# Exploring replacements in a minibinder against BMA-MXL-2

The target was BMA-MXL-2, isoform b, from Chromadorea.

Target sequence: MSSNSSPETRGGSRDSKNSPDSTDRKKATHLRCERQRREAINIGYQELKELLPSSFSPIGCKTTNAAILFRAADYLNQLKKEEENLNETLSQLAAQVSALELIAKQYENMAVNSCTSNKSSIQCQIIQAFLDSCFASFRRQVNVSSLQSVIETLLPWVEIVDYDKISRDTLDAVYKC

Starting binder: SREELVKNMREFLKEQEKSQKENIKESKEAIKSSGGMSDEVKEELLQVVDIAELLMRKPFKGMFKMVELLAS

A model of the two together, with the target as the first chain:
């Protein structure tokens, strides 16, 4: 039924300055604003809770707003750490790809440019066998798991690789038939 | 003939060594002039280019020695 109208009207009041009725309206407005604020805060917590991983499934437990905040902070820290780790992995992979692309380009240029009309087959065989032997030695002694490990193991390898032996083995392999 | 092979291999290796030096220089200049990378990424890629140069320097020296063995 209609119950929203007040039966005693304020039109009967002649003194409206700083009356209790004016104070009551200010109180009611303040209470409505505070309730709307609390509801907005609760909606925000629910939205935050729904973004968190659903791996938490407490049986018979109510998740408090404080617990939601702590879990969100933990999750944000986890995501920051994962982003840092992924950026490091991407940087390491990009460095490896760039080094391999420079080396591959140089080897392809050698293979393409080694052709002269009547002698390219022998020249290509010698160069390819030499490079294959170098890569075999490289794979045994250089650690390519990170940029730092490449730097640390490459300089010793460059100093100890026996190019005289590789050269003789290459020529023997090509000319032994 | 063996003399012709040795001559062709010497010329080939000299051209490849020159091309490598030019490729290294061009790669460094492209990295330094890139507008889309941070200074830390630029320095890391420059280290990659230095590593690639080291990986090729000694094989070139070894190949020149191999050509002289073939000539003797």
């Amino acid at each position: 039924m209609s119950s929203n109208s007040s039966p005693e009207t304020r039109g009967g009041s002649r003194d409206s300055k700083n009356s209790p009725d004016s104070t009551d309206r200010k109180k009611a407005t303040h209470l409505r604003c505070e309730r709307q604020r609390r509801e907005a805060i609760n909606i925000g917590y629910q939205e935050l809770k729904e973004l968190l991983p659903s791996s938490f499934s407490p049986i018979g437990c109510k998740t408090t707003n404080a617990a939601i905040l702590f879990r969100a902070a933990d999750y944000l820290n986890q995501l920051k750490k994962e982003e840092e780790n992924l950026n490091e992995t991407l940087s390491q992979l990009a460095a490896q790809v760039s080094a391999l692309e420079l080396i591959a380009k140089q080897y392809e240029n050698m293979a393409v440019n080694s052709c002269t009309s009547n002698k390219s087959s022998i020249q290509c065989q010698i160069i390819q066998a030499f490079l294959d032997s170098c890569f075999a030695s490289f794979r045994r002694q250089v650690n390519v798991s990170s940029l730092q490990s490449v730097i640390e193991t490459l300089l010793p390898w460059v100093e100890i690789v026996d190019y005289d032996k590789i050269s003789r083995d290459t020529l023997d392999a090509v000319y032994k038939c | 003939s063996r003399e012709e092979l040795v001559k062709n291999m010497r010329e080939f290796l000299k051209e490849q060594e020159k091309s490598q030096k030019e490729n290294i220089k061009e790669s460094k200049e492209a990295i330094k002039s890139s507008g889309g990378m941070s200074d830390e990424v630029k320095e890391e890629l420059l280290q990659v280019v230095d590593i690639a140069e080291l990986l090729m320097r000694k094989p070139f020296k070894g190949m020149f020695k191999m050509v002289e063995l073939l000539a003797s």

All structures and binding effects below came from computation rather than measurement.

## Trial 1: F12E and A52E

Binder Phe12, in helix 1, lay against target Met110, Asn113, Ser114 and Ile127, while Ala52, in helix 2, grazed target Ala99 and Leu102. Binding was modelled for the two replacements, which neither helped nor hurt, so the starting design remained the current lead. Glu12 met target Lys119 and Glu52 rested on Leu102. These contacts may have offset the lost aromatic packing.

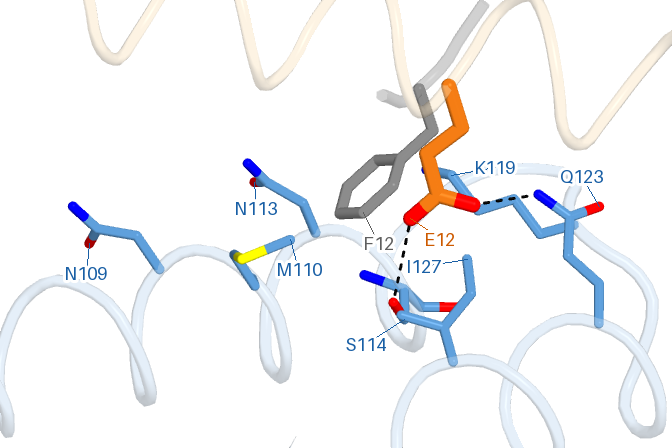
F12E near target Met110, Lys119 and Ile127, with the old side chain gray, the new one orange and target residues blue. Only one of the repeated predictions is pictured each time, with dashes for its possible hydrogen bonds; the text follows the consensus of the predictions, so the two can differ.

## Trial 2: K65M and L70A

Near the end of helix 2, binder Lys65 brushed target Asp164, and Leu70 leaned on target Tyr175. With both replaced, predicted binding deteriorated versus the current lead. No reliable pose emerged, so lost leucine packing and lost charge attraction were only possible explanations.

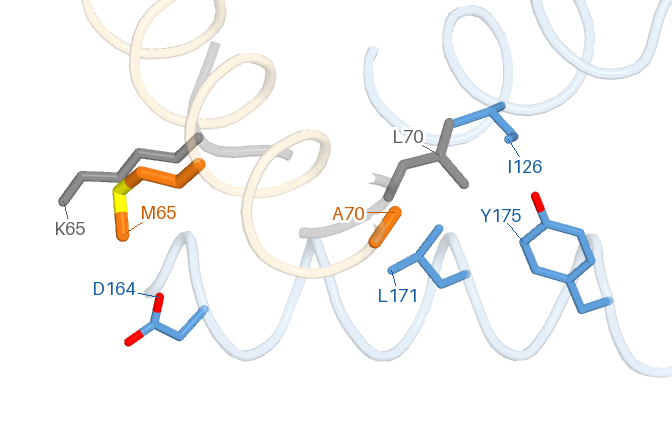
L70A and K65M beside target Asp164, Leu171 and Tyr175.

## Trial 3: E4L and M66K

Binder Glu4 had no lasting target contact, whereas Met66 nestled among target Ile126, Phe130, Ser167, Thr170 and Leu171. In simulations, the variant was predicted to bind less favorably than the current lead. It could not be placed with confidence. Putting a charged lysine into this largely hydrophobic patch was the likelier cause.

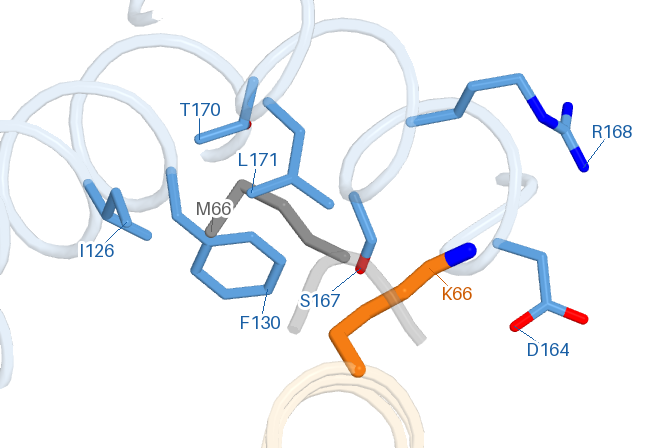
M66K among target Ile126, Phe130 and Leu171.

## Trial 4: V49A and L54F

In helix 2, binder Val49 touched target Leu102, and Leu54 skimmed target Leu155 and Val158. The pair was evaluated and made little difference to predicted binding, so it was not kept. Ala49 scarcely reached Leu102, while Phe54 settled against Leu155, suggesting a small loss balanced by a small gain.

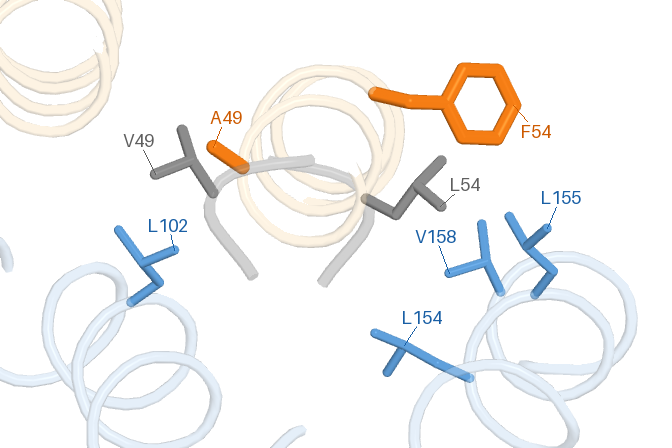
L54F and V49A with target Leu102, Leu155 and Val158.

## Trial 5: S1V and L45Y

Neither the binder's terminal Ser1 nor Leu45 in helix 2 contacted the target consistently. After their replacement, computed binding held steady, and the current lead stayed. Val1 remained uninvolved, while Tyr45 lay against target Ala95 and Gln96 and hydrogen-bonded to their backbone. The contacts did not clearly explain why this brought no benefit.

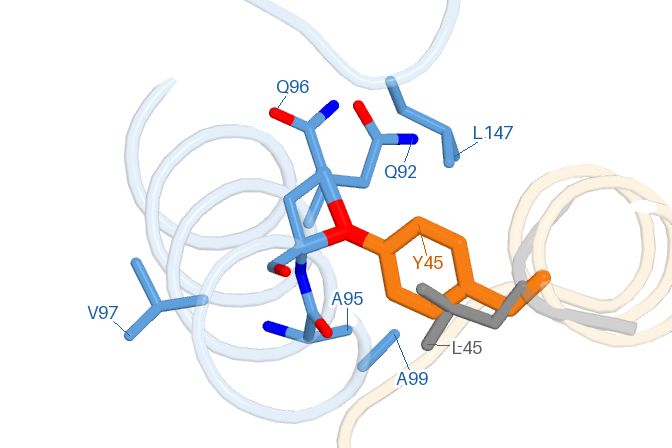
L45Y near target Ala95 and Gln96, with the old binder laid onto the new pose.

## Trial 6: S27T and I51S

Binder Ser27 grazed target Leu102, and Ile51 rested on target Ile151 and Leu154. The variant was predicted to bind about as favorably as the current lead and was not adopted. Neither new residue held a steady contact, implying that the packing of Ile51 contributed little in the starting design.

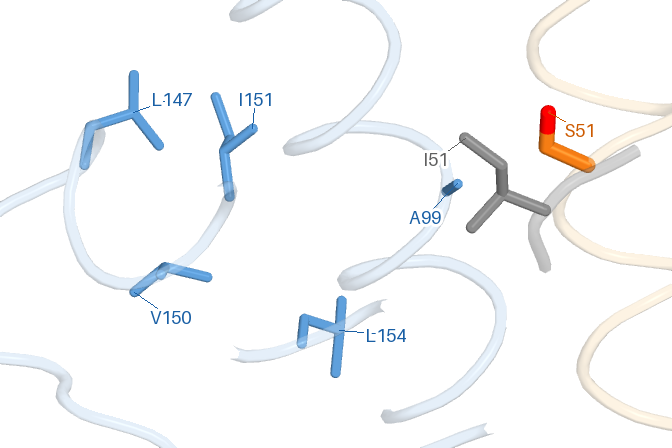
I51S beside target Ile151 and Leu154.

## Trial 7: Q20S and L55D

Binder Gln20, in helix 1, touched target Gln106. Leu55, midway along helix 2, sat against target Ile103, Phe138, Leu154 and Trp157. Binding was computed for the two replacements, which helped greatly, and the variant became the current lead.

Ser20 only brushed Gln106, but Asp55 hydrogen-bonded to target Tyr107 and Tyr163 and touched Val158. Binder Glu44, Leu45 and Val48 also gained packing. A carboxylate can accept hydrogen bonds from tyrosine hydroxyls, which may have anchored helix 2 in a better position, although neither replacement was tested alone.

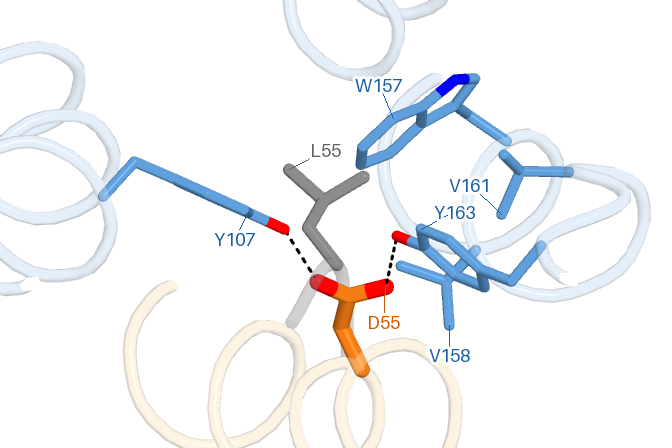
L55D with target Tyr107, Val158 and Tyr163, with the old binder laid onto the new pose.

## Trial 8: L13Q and E44Y

Binder Leu13 skimmed target Ile127, and Glu44 lay on target Leu147 and Ile151. With these replacements, predicted binding fell sharply versus the current lead. Tyr44 kept the same partners, and Gln13 had none. Binder Asp55 lost its hydrogen bond to target Tyr163, and binder Met9 and Val48 lost some packing, so the damage may have come from a shift in how the helices sat.

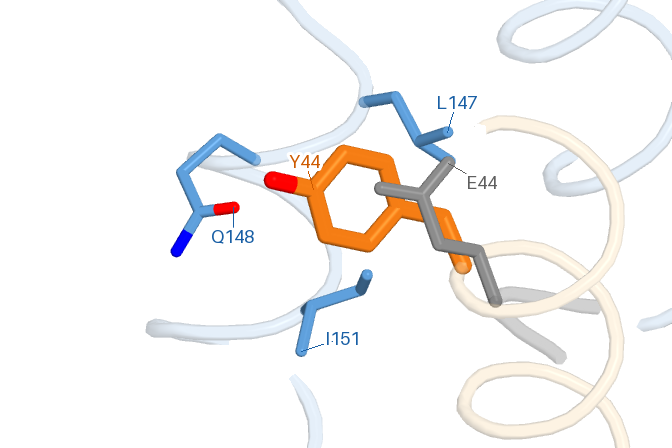
E44Y beside target Leu147, Gln148 and Ile151.

## Trial 9: A52V and M63L

In helix 2, binder Ala52 now had no steady partner, while Met63 touched target Met110 and Phe130. In simulations, the variant was predicted to bind more favorably than the current lead, and both replacements were carried forward. Val52 reached target Ile103 and Gln106, and Leu63 kept the methionine's partners. Valine plausibly filled empty space, though the less flexible leucine could also have contributed.

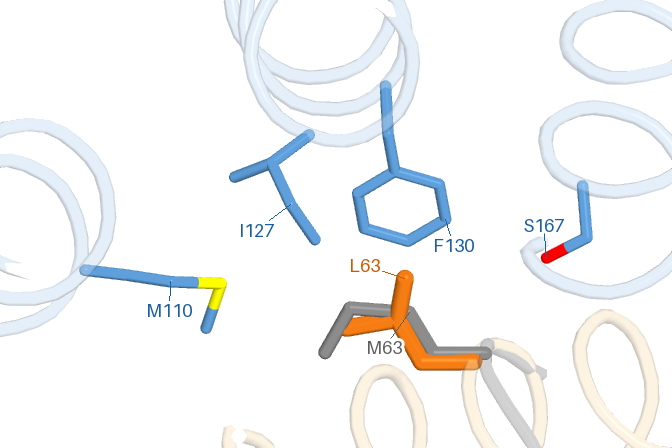
M63L beside target Met110 and Phe130.

## Trial 10: I51M and K58R

Binder Ile51 lay against target Leu154, Leu155 and Val158. Binder Lys58 hydrogen-bonded to the backbone of Val158 and rested on target Tyr163. Evaluated together, the replacements badly hurt predicted binding. Both preserved chemical class, yet no dependable pose resulted. Side-chain shape or length may have mattered at either site.

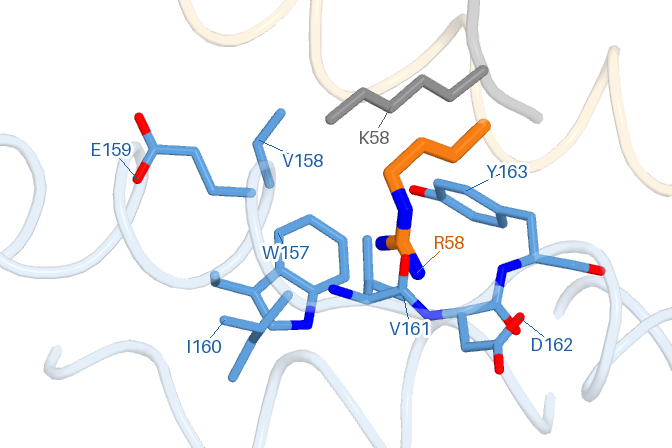
K58R near target Val158 and Tyr163, with the variant laid onto the earlier design's pose.

## Trial 11: F12L and S20Q

Binder Phe12 still covered the patch around target Met110, and Ser20 now hydrogen-bonded to target Gln106. With leucine introduced and glutamine restored, computed binding deteriorated severely versus the current lead. The binder's placement was uncertain. Because the starting design had tolerated losing Phe12, suspicion fell on the loss of Ser20, though the ring might have mattered more by this stage.

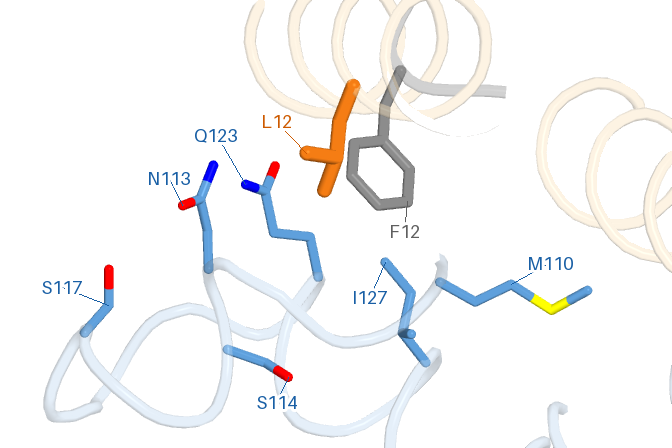
F12L near target Met110, Asn113, Ser114 and Ile127.

## Trial 12: Q47S and L70W

Binder Gln47 touched target Ile151, and Leu70 met target Leu171 and Tyr175. From simulations of the complex, the variant was expected to bind less favorably than the current lead. Ser47 nearly lost Ile151. Trp70 reached target Ile122 and Ile126 and hydrogen-bonded to Tyr175, but left Leu171, while binder Leu5 lost target Gln123. The bulky ring's new contacts may not have repaid the packing lost.

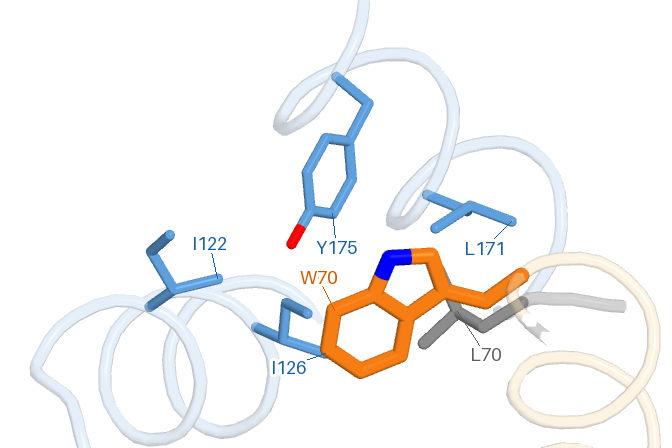
L70W among target Ile122, Ile126, Leu171 and Tyr175.

## Trial 13: Q16E and L63A

Binder Gln16 touched target Met110 and hydrogen-bonded to Asn113, while Leu63 spanned target Met110 and Phe130. Binding was modelled for the pair, which weakened it. Glu16 preserved the glutamine's contacts, but Ala63 retained only Phe130. Reduced hydrophobic filling was a likely cause, although the added charge could not be excluded.

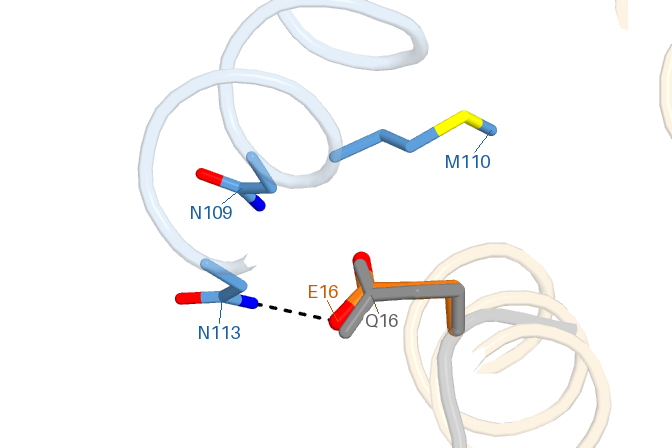
Q16E beside target Asn109, Met110 and Asn113.

## Trial 14: Q16N and V41N

Binder Gln16 contacted target Met110 and Asn113, and Val41, early in helix 2, grazed target Ser91 and Ala95. With asparagine at both positions, predicted binding improved, making this variant the current lead.

Asn16 still touched Met110 and hydrogen-bonded to Asn113. Asn41 formed hydrogen bonds to target Ser91 and the backbone of Gln92. In the adjoining binder loop, Met37 gained packing against target Ala94 and Ala95, and the Ser38 backbone bonded to Ser91. An amide can both donate and accept hydrogen bonds, so Asn41 may have secured this end of the interface, though its effect was not isolated.

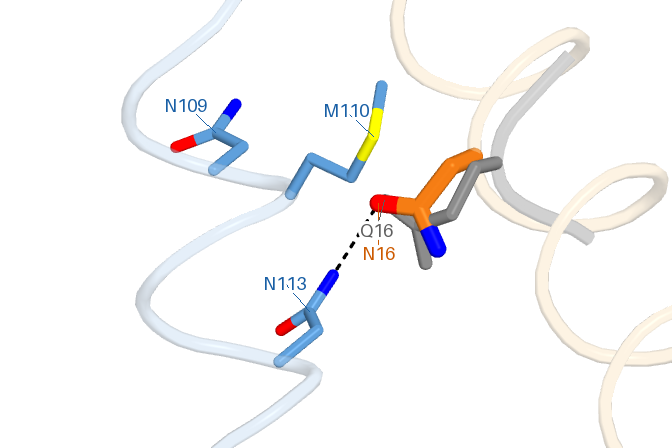
Q16N beside target Asn109, Met110 and Asn113.

## Trial 15: F12W and S20T

Binder Phe12 lay on target Met110, Asn113, Ser114 and Ile127, and Ser20 hydrogen-bonded to target Gln106. In simulations, the variant was predicted to bind far less favorably than the current lead. Trp12 kept those partners and added target Lys119, but Thr20 lost the hydrogen bond, and the binder loop's new contacts disappeared. As in trial 11, this suggested a need for serine, with the caveat that position 12 changed both times.

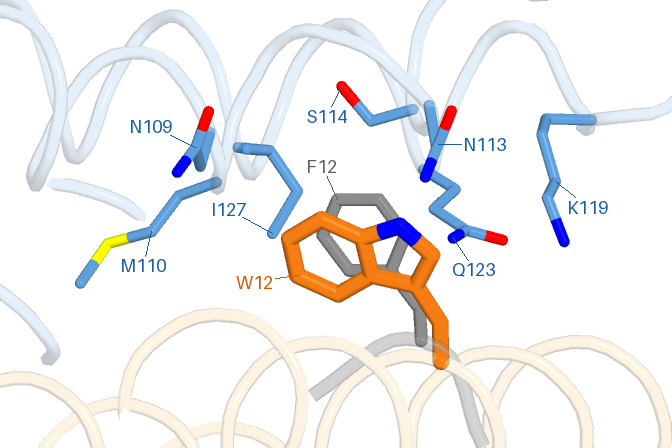
F12W near target Met110, Asn113, Lys119 and Ile127.

## Trial 16: N41Q and I51Y

Binder Asn41 bonded to target Ser91 and Gln92, while Ile51 rested on target Leu154, Leu155 and Val158. When evaluated, these replacements greatly reduced predicted binding. No trustworthy pose was available to explain why. The longer amide may have misplaced its hydrogen bonds, or tyrosine may have crowded the hydrophobic patch.

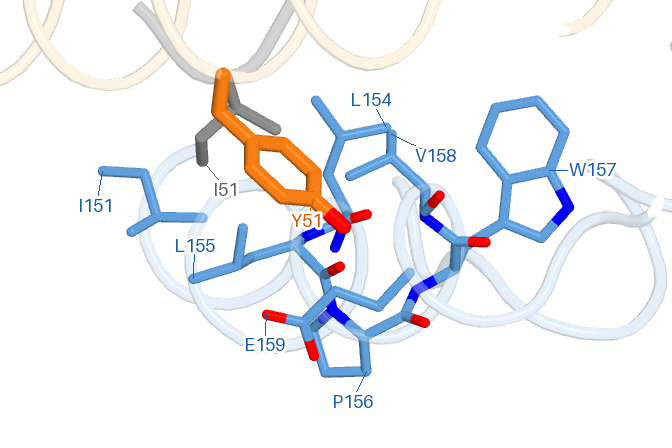
I51Y near target Leu154, Leu155 and Val158, with the variant laid onto the earlier design's pose.

## Trial 17: N16Y and P59L

Binder Asn16 touched target Met110 and bonded to Asn113, and Pro59 sat against target Tyr107, Phe130 and Tyr163. With both replaced, computed binding held roughly level, and the current lead was retained. Tyr16 exchanged the hydrogen bond for packing against target Asn109, while Leu59 kept the proline's aromatic neighbors. Both sites apparently allowed some variety.

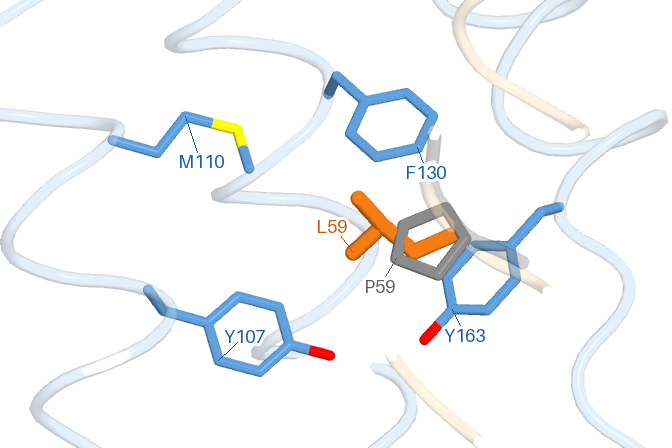
P59L among target Tyr107, Phe130 and Tyr163.

## What the predictions favored

The best design came from trial 14 and carried Q16N, Q20S, V41N, A52V, L55D and M63L. Its interface was modelled with confidence, and its predicted binding was far better than that of the starting design.

Final binder: SREELVKNMREFLKENEKSSKENIKESKEAIKSSGGMSDENKEELLQVVDIVELDMRKPFKGLFKMVELLAS

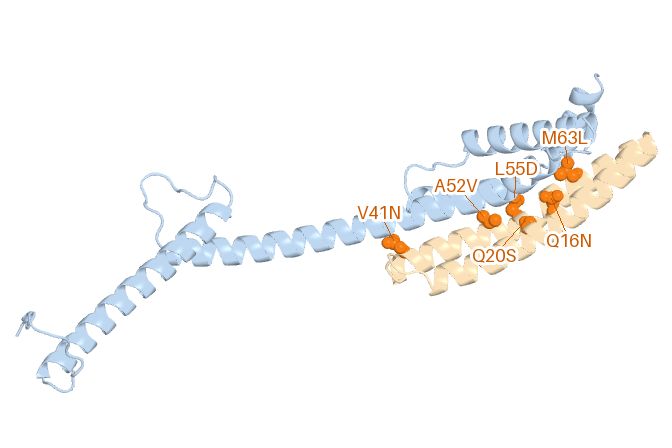
The final complex, with the target pale blue, the binder pale orange and side chains that differ from the start as orange spheres.

The predictions favored a largely hydrophobic helix 2 with medium-sized side chains. Binder Val48, Ile51 and Val52 covered the region around target Leu102, Ile103 and Leu154, while binder Leu63, Met66 and Leu70 extended across target Phe130, Leu171 and Tyr175. From helix 1, Phe12 covered target Met110 and Ile127, although it was never shown to be essential.

They also favored short polar side chains where the target offered hydrogen-bond partners: binder Asp55 for target Tyr107 and Tyr163, Ser20 for target Gln106, and Asn41 for target Ser91 and Gln92. Binder positions 16 and 59 appeared more permissive.

Because replacements came in pairs, the warnings remained tentative. On the binder, the predictions argued against a positive charge at 66, alanine at 63 or 70, tryptophan at 70, and larger or longer side chains at 20, 41 or 51. They also disfavored L13Q with E44Y, which disturbed the hydrogen bonding of Asp55 from a distance.